Q: The target is sporulation protein Cse60 from Holdemania, with this sequence: MIQVKVFDEQHEDDLTDSLNEFLAELDEKDVLSVQLATSHFSVIPEQLYSFSGMIVYRIKSAEAGSLNAGGDDDE

The starting binder is: SDEEQQKLLQAGMQAVFSAFESEEKAEQALKLIEELEKLSKEENKNLFDAMKFIATKVLMAMEAGVFPEVSAELMNMAQALWEAINQ

The two are predicted to dock like this:
Amino acid sequence: MIQVKVFDEQHEDDLTDSLNEFLAELDEKDVLSVQLATSHFSVIPEQLYSFSGMIVYRIKSAEAGSLNAGGDDDE
Amino acid sequence: SDEEQQKLLQAGMQAVFSAFESEEKAEQALKLIEELEKLSKEENKNLFDAMKFIATKVLMAMEAGVFPEVSAELMNMAQALWEAINQ
């Protein structure tokens, strides 16, 4: 089943950290797409940035019995 | 049903793509996506959230005068989401 998670940060390092934290929860084969968008605008004299990310990923269908045994107890 | 949910997702993505046309279309898209999410009874919430996210970023970029700089990247997000919904 296809899922999507979006990320919005004001600093590039924060976006990187958030993306990596979420990717660590997934098997590499289940990551289908990583998309990034950076926008900036000037409010004189400052520069402001928006760092956006989106990860498209796969999860196992809920109809398999293994989902009942494992996924809910791991805190 | 899956067929009903797919129709709602398709309509949401049409709204996302229309948001790229103008600030007015982006505002209309956000309202429509919210309504579609309610009609879905919160099924596929993460997909509708992604649609609202993209349309919001398009609108914000237009309001800030930076849309030409970021539009291709935002379109890439929309296309990836579209492919995920249809594939």
């Amino acid at each position: 089943m296809i899922q999507v998670k979006v990320f919005d940060e004001q600093h590039e390092d924060d976006l990187t950290d958030s993306l990596n934290e979420f990717l660590a929860e997934l098997d590499e084969k289940d990551v289908l797409s990583v998309q990034l968008a950076t926008s900036h605008f000037s409010v004189i004299p400052e520069q402001l940035y928006s760092f956006s990310g989106m990860i498209v990923y796969r999860i196992k269908s809920a109809e398999a019995g293994s989902l009942n045994a494992g996924g809910d107890d791991d805190e | 049903s899956d067929e009903e949910q797919q129709k709602l997702l398709q309509a949401g993505m049409q709204a996302v793509f229309s948001a790229f046309e103008s600030e007015e279309k982006a505002e209309q898209a956000l309202k429509l996506i919210e309504e579609l999410e309610k009609l879905s009874k919160e099924e596929n919430k993460n997909l509708f959230d992604a649609m609202k996210f993209i349309a919001t970023k398009v609108l914000m970029a237009m309001e800030a005068g930076v849309f030409p700089e970021v539009s291709a990247e935002l379109m890439n997000m929309a296309q990836a989401l579209w492919e995920a919904i249809n594939q």

A: All structures and outcomes here are computed predictions, not laboratory measurements.

Q: What does Val70Tyr, in the binder's fourth helix, do?

A: It leaves predicted binding about the same. Valine lies against the target's Ala37 and Ser39, while tyrosine meets Thr38 and Ser39. The larger ring seems to be accommodated without benefit, so the starting design remains the parent, the best so far and the basis for further swaps.

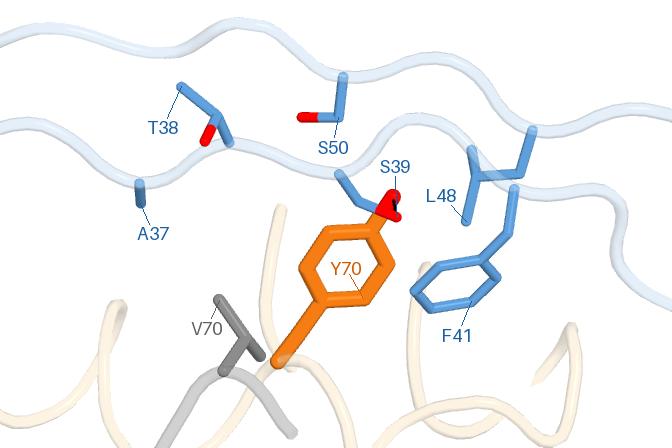
Val70Tyr, with the old side chain gray, the new one orange, and target residues including Ala37, Thr38 and Ser39 blue. These views use one predicted model apiece and draw its polar contacts as dashes; the description keeps to bonds found in a majority of the models.

Q: What about Ala64Ser in the third helix, with Val70Ile and Glu73Ser in the fourth?

A: Predicted binding is essentially unchanged. Ser64 still touches the target's Phe41. Ile70 adds contact with target Thr38, while Ser73 loses glutamate's hydrogen bond to that residue's backbone. The gain and loss may cancel.

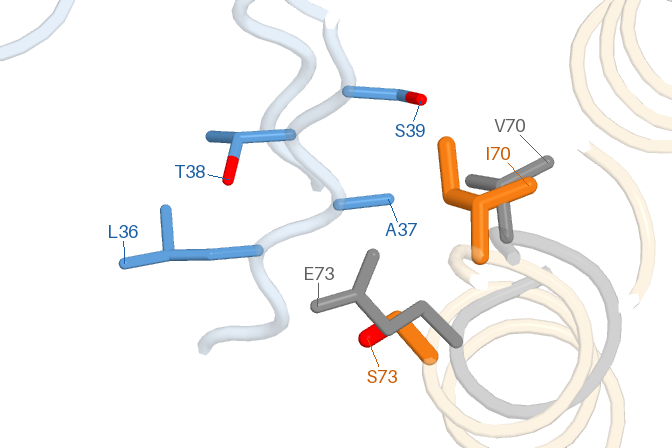
Val70Ile and Glu73Ser beside the target's Ala37, Thr38 and Ser39.

Q: And Phe53Gln, in the third helix?

A: This mutant is predicted to bind more weakly. Phenylalanine covers the target's Val6, Phe7, Asp8 and Ser52, whereas glutamine reaches only Val6, and the binder's Asn46 loses its hydrogen bond to target Gln3. A polar amide probably suits this partly hydrophobic patch less well.

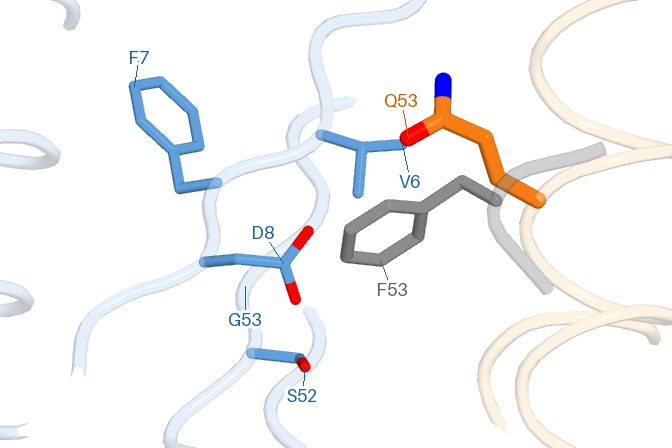
Phe53Gln near the target's Val6, Phe7, Asp8 and Ser52.

Q: How does Met77Ser, in the fourth helix, fare?

A: It is predicted to bind far more weakly. Methionine spans two target strands, from Gln35 to Ala37 and from Ser52 to Met54. The mutant has no reliably modelled binding position. Target Gly53 lacks a side chain, likely leaving a hollow that methionine fills and serine cannot.

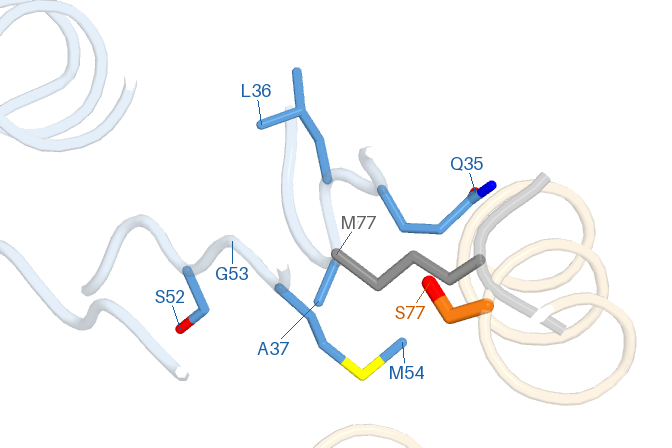
Met77Ser over the target's Gln35, Ala37, Gly53 and Met54.

Q: What happens with Lys57Val, in the third helix, plus Glu73Met?

A: Predicted binding is much weaker. The parent's Lys57 forms a salt bridge with target Asp8 and a hydrogen bond with target Ser50, while its Glu73 bonds to the target backbone. Neither replacement can supply those links, and the complex becomes uncertain. This pair alone cannot show which loss matters.

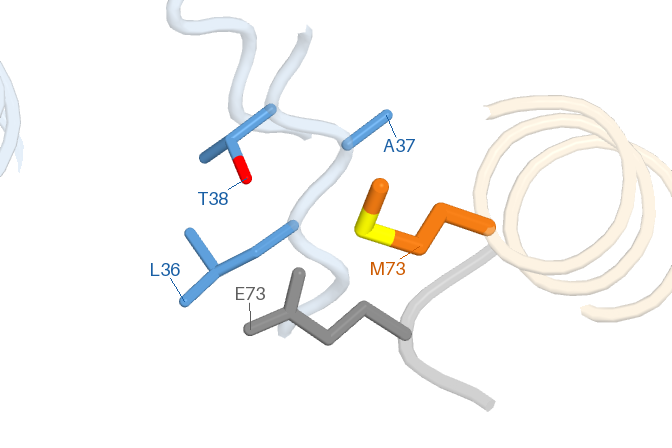
Glu73Met beside the target's Leu36, Ala37 and Thr38.

Q: And Lys57Arg with Leu81Asn, late in the fourth helix?

A: The pair is predicted to bind more weakly, with no dependable placement on the target. Arginine keeps the positive charge facing target Asp8, but asparagine puts a polar group where leucine meets target Met54. Losing that hydrophobic contact is a plausible cause, though arginine's bulk could also contribute.

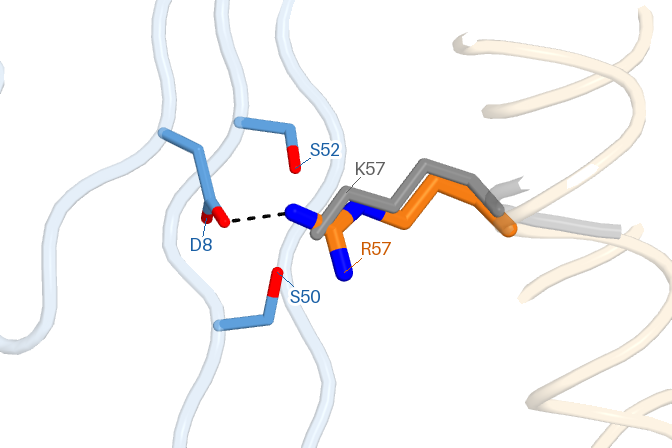
Lys57Arg near the target's Asp8, Ser50 and Ser52.

Q: What does Glu73Met do alone?

A: It is predicted to bind about as tightly as the parent. Methionine gives up the backbone hydrogen bond but rests against the target's Ala37 and Thr38. That suggests the earlier Lys57Val and Glu73Met pair suffers mainly from losing the lysine.

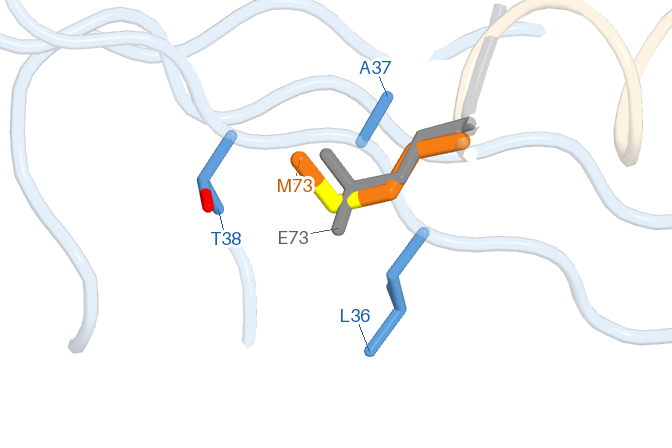
Glu73Met alongside the target's Leu36, Ala37 and Thr38.

Q: How about Glu69Arg and Met77Asp, both in the fourth helix?

A: This mutant is predicted to bind far more weakly, and its position is unresolved. The parent's Glu69 only grazes target His40, whereas Met77 is tucked against the sheet. Burying a short, charged aspartate there is probably costly, although the swaps are not separated.

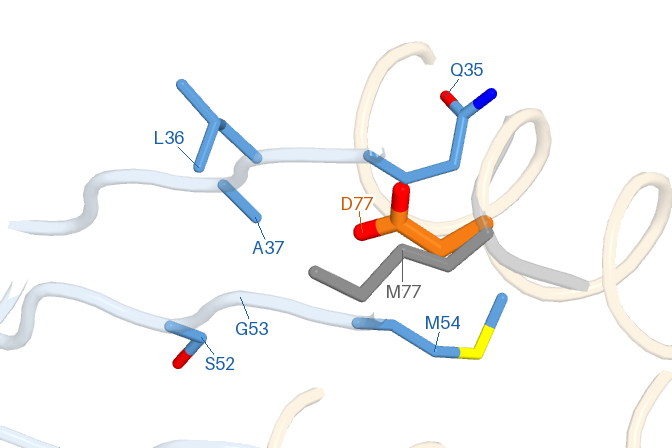
Met77Asp, overlaid on the parent's pose, near the target's Gln35, Gly53 and Met54.

Q: What of Leu47Tyr and Ala50Ile, in the third helix?

A: Together they weaken predicted binding. Both original residues sit against the target's Val4, and enlarging them together may crowd it. The mutant's modelled arrangement is too uncertain to confirm that.

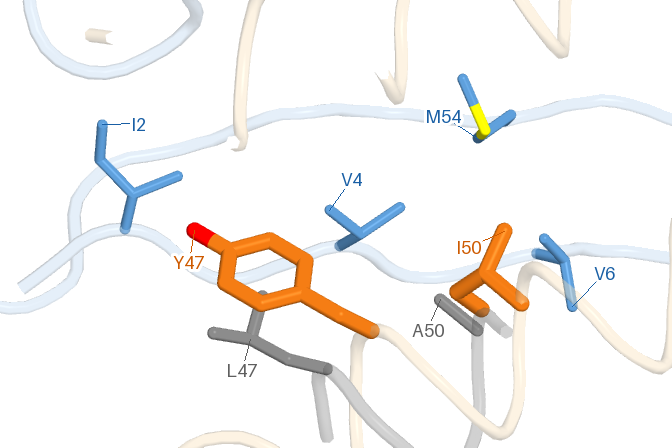
Leu47Tyr and Ala50Ile near the target's Ile2, Val4 and Val6.

Q: And Leu74Val, Met77Gln and Ala80Val, along the fourth helix?

A: Binding is predicted to be far weaker, and no trustworthy complex emerges. In the parent, Leu74 touches target Ala37 and Ala80 touches target Gln35, flanking the methionine. Glutamine has roughly methionine's reach but is polar, hinting that length is not enough, though either valine could share the blame.

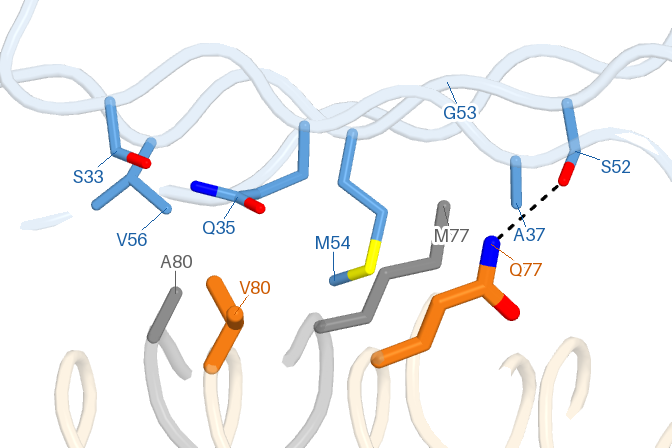
Met77Gln and Ala80Val near the target's Gln35, Gly53 and Met54.

Q: What comes of Val66Thr, Asn76Asp and Ala80Leu in that same helix?

A: The mutant is predicted to bind more weakly. The parent's Val66 contacts the target's His40 and Phe41, while its Ala80 and, marginally, Asn76 meet target Gln35. Added polarity or bulk might disturb these spots, but without a credible placement the cause stays open.

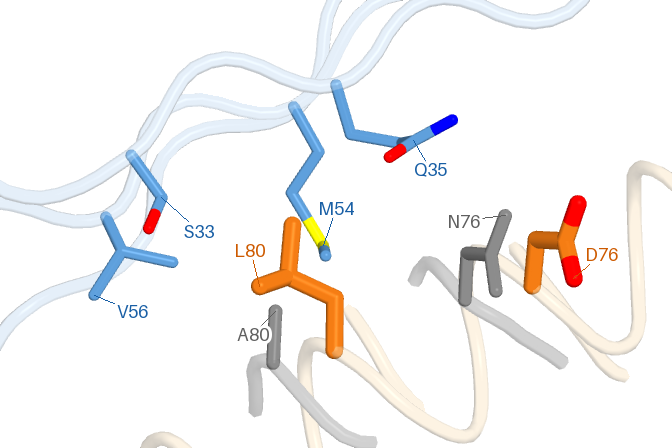
Asn76Asp and Ala80Leu near the target's Ser33, Gln35 and Met54.

Q: What about Leu47Phe?

A: It is predicted to bind more tightly, and becomes the parent. Phenylalanine keeps leucine's contact with target Val4, and its broad ring may cover that hydrophobic side chain better. Elsewhere, the binder's Asn46 shifts its packing from target Gln3 to Val4, its Ala84 gains target Val56, and its Met77 loses target Ala37.

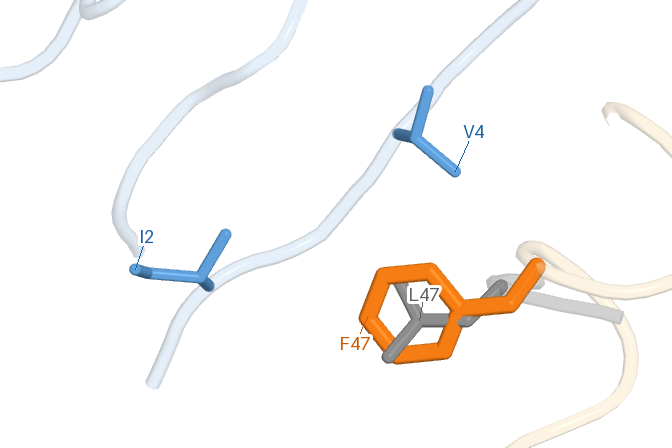
Leu47Phe beside the target's Ile2 and Val4.

Q: How do Glu43Gln, Phe47Gly and Ala50His, all in the third helix, compare?

A: Predicted binding weakens sharply, leaving no well-defined complex. Glycine removes the ring from target Val4 and may loosen the helix, while histidine brings bulk and polarity to the same patch. The binder's Glu43 only brushes target Gln3, so that swap is the least likely cause.

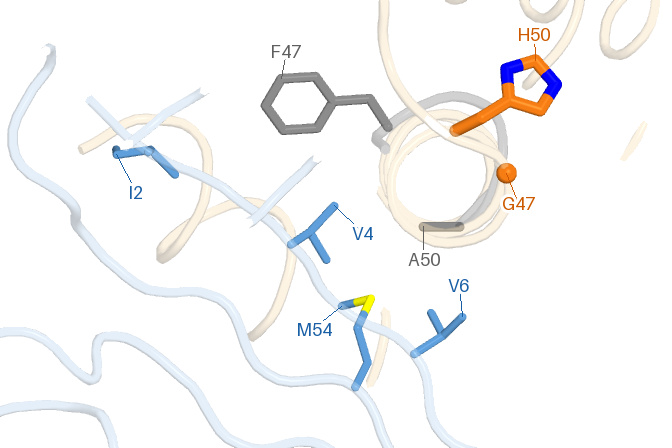
Phe47Gly and Ala50His, overlaid on the parent's pose, near the target's Ile2, Val4 and Val6.

Q: And Glu43Leu alone?

A: Predicted binding hardly moves. Leucine, like glutamate, makes only glancing contact with the target's Gln3, so this side chain seems to matter little.

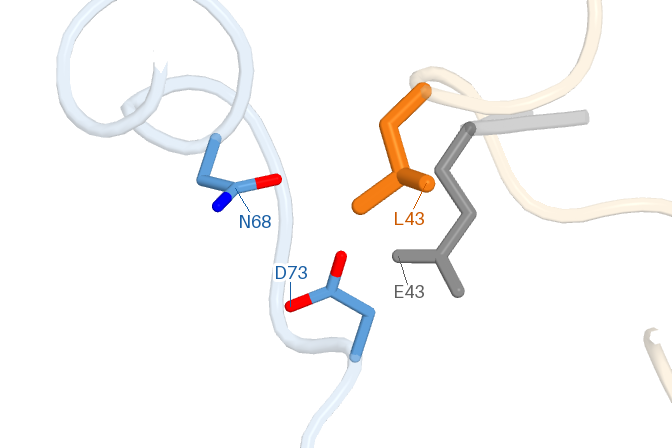
Glu43Leu with the target's Asn68 and Asp73.

Q: What does Lys57Arg do when paired with Leu81Met?

A: The mutant is predicted to bind more weakly. Arginine retains the links to the target's Asp8 and Ser50. Leucine touches target Val4 and Met54 in this parent, but methionine keeps only Met54. Contacts with target Phe7, Phe41 and Ala37 also disappear, suggesting that one or both swaps shift how the helices sit.

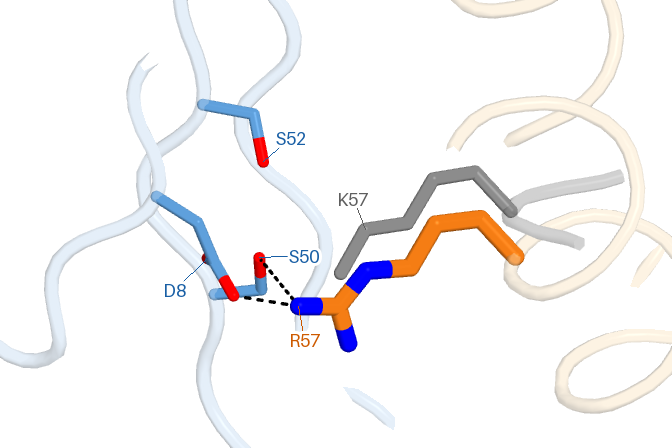
Lys57Arg facing the target's Asp8, Ser50 and Ser52.

Q: How about Phe53Leu with Val70Asp?

A: This pair is predicted to bind more tightly, and both swaps enter the parent. Where valine only skims the target, Asp70 lies against target Ser39 and hydrogen bonds to the backbone and side chain of His40. Leu53 keeps target Val6 and Asp8 but loses Phe7 and Ser52. The new polar bonds plausibly drive the gain, though neither swap appears alone.

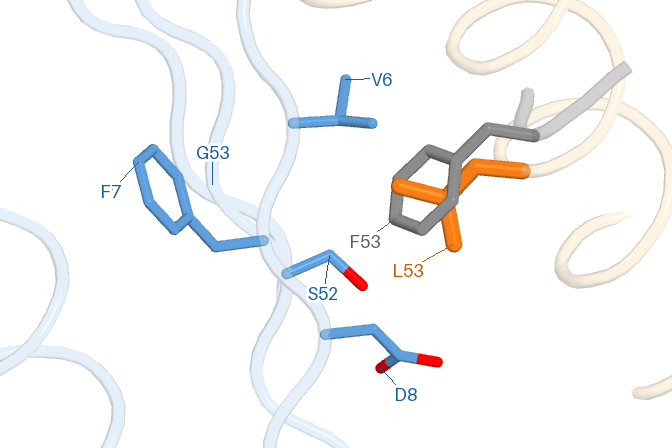
Phe53Leu near the target's Val6, Phe7, Asp8 and Ser52.

Q: And Met60Glu and Ala64Ser in the third helix, with Ser71Lys in the fourth?

A: Predicted binding is tighter, and all three carry forward. Positions 60 and 64 still touch target Phe41, but Ser64 adds hydrogen bonds to target Ser42, both side chain and backbone, plus a backbone hydrogen bond with target Gln47. Position 71 has no lasting contact before or after. The serine looks the likeliest contributor, yet it makes none of these bonds in the earlier Ala64Ser mutant, so its value may depend on its neighbours.

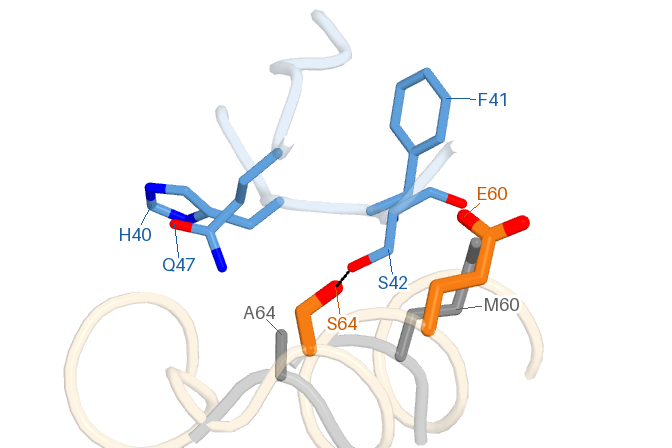
Met60Glu and Ala64Ser near the target's Phe41, Ser42 and Gln47.

Q: What happens with Glu60Val, Glu73Lys and Ala80Leu?

A: The mutant is predicted to bind far more weakly. Val60 and Leu80 keep their target partners, Phe41 and Gln35. Lys73 loses glutamate's hold on target Ala37 and Thr38 and scarcely reaches Leu36, while the binder's Ser64 loses part of its bonding network. Since methionine is tolerated at 73, the charge reversal may be harmful, but the other swaps could contribute.

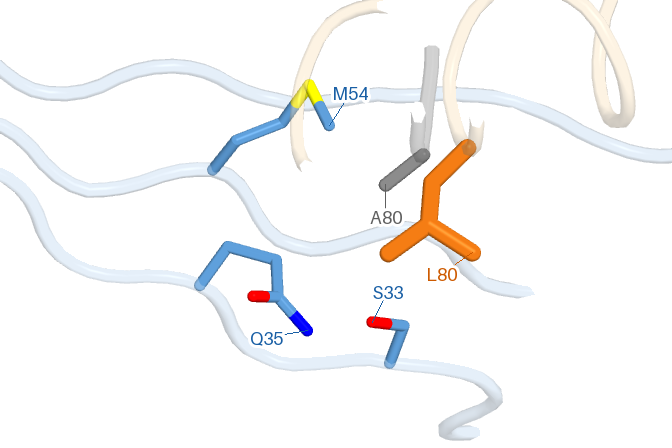
Ala80Leu near the target's Ser33, Gln35 and Met54.

Q: And Met77Thr?

A: It too is predicted to bind much more weakly. Threonine keeps the target's Gln35 and Met54 but misses Leu36, Ser52 and Gly53. The binder's distant Ser64 also loses its hydrogen bonds, suggesting that methionine helps seat the whole interface.

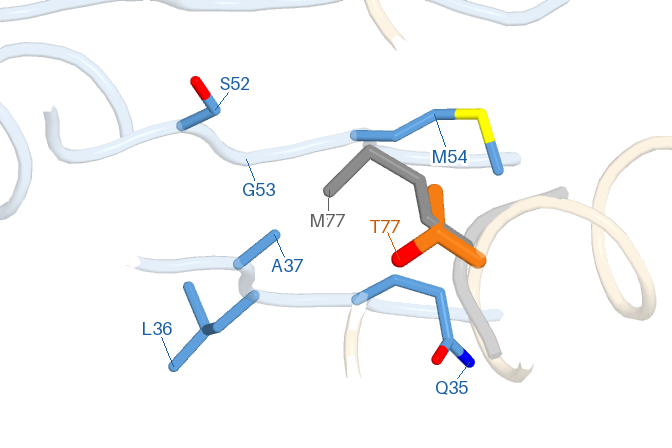
Met77Thr over the target's Gln35, Leu36, Ser52, Gly53 and Met54.

Q: Which design is best overall?

A: The one carrying Leu47Phe, Phe53Leu, Met60Glu, Ala64Ser, Val70Asp and Ser71Lys, which is predicted to bind far more tightly than the start. Its sequence is: SDEEQQKLLQAGMQAVFSAFESEEKAEQALKLIEELEKLSKEENKNFFDAMKLIATKVLEAMESGVFPEDKAELMNMAQALWEAINQ

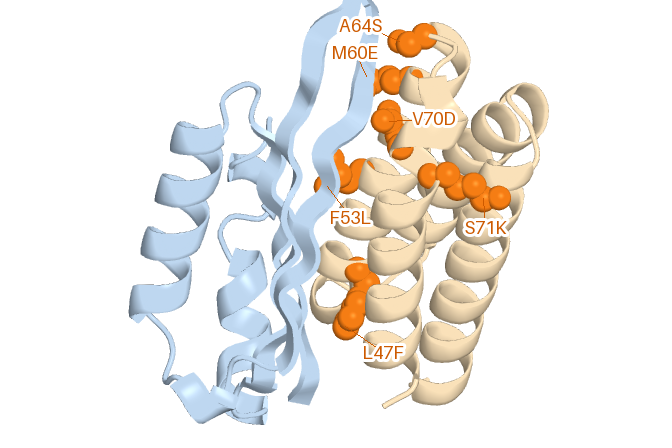
The final complex, with the target pale blue, the binder pale orange, and side chains that differ from the start as orange spheres.

Q: What does this target want from a binder?

A: The predictions favor two helices laid across its strands, with a hydrophobic centre and polar links around it. Binder position 77 calls for methionine's long, flexible, nonpolar side chain over target Gly53 and Met54. Position 47 does best with phenylalanine against target Val4, 53 with leucine or phenylalanine against target Val6, and 81 with leucine against target Met54.

The favored polar set is Lys57 facing target Asp8 and Ser50, Asp70 bonding to target His40, and Ser64 bonding to target Ser42, although that evidence, like that for Leu81, comes from combined swaps. Binder position 43 tolerates leucine, and 73 tolerates methionine.

Above all, the predictions argue against short or polar residues at 77, and they also disfavor glutamine at 53. More tentatively, they discourage replacing Lys57, glycine at 47, a positive charge at 73, and extra bulk in place of the alanines at 50 and 80.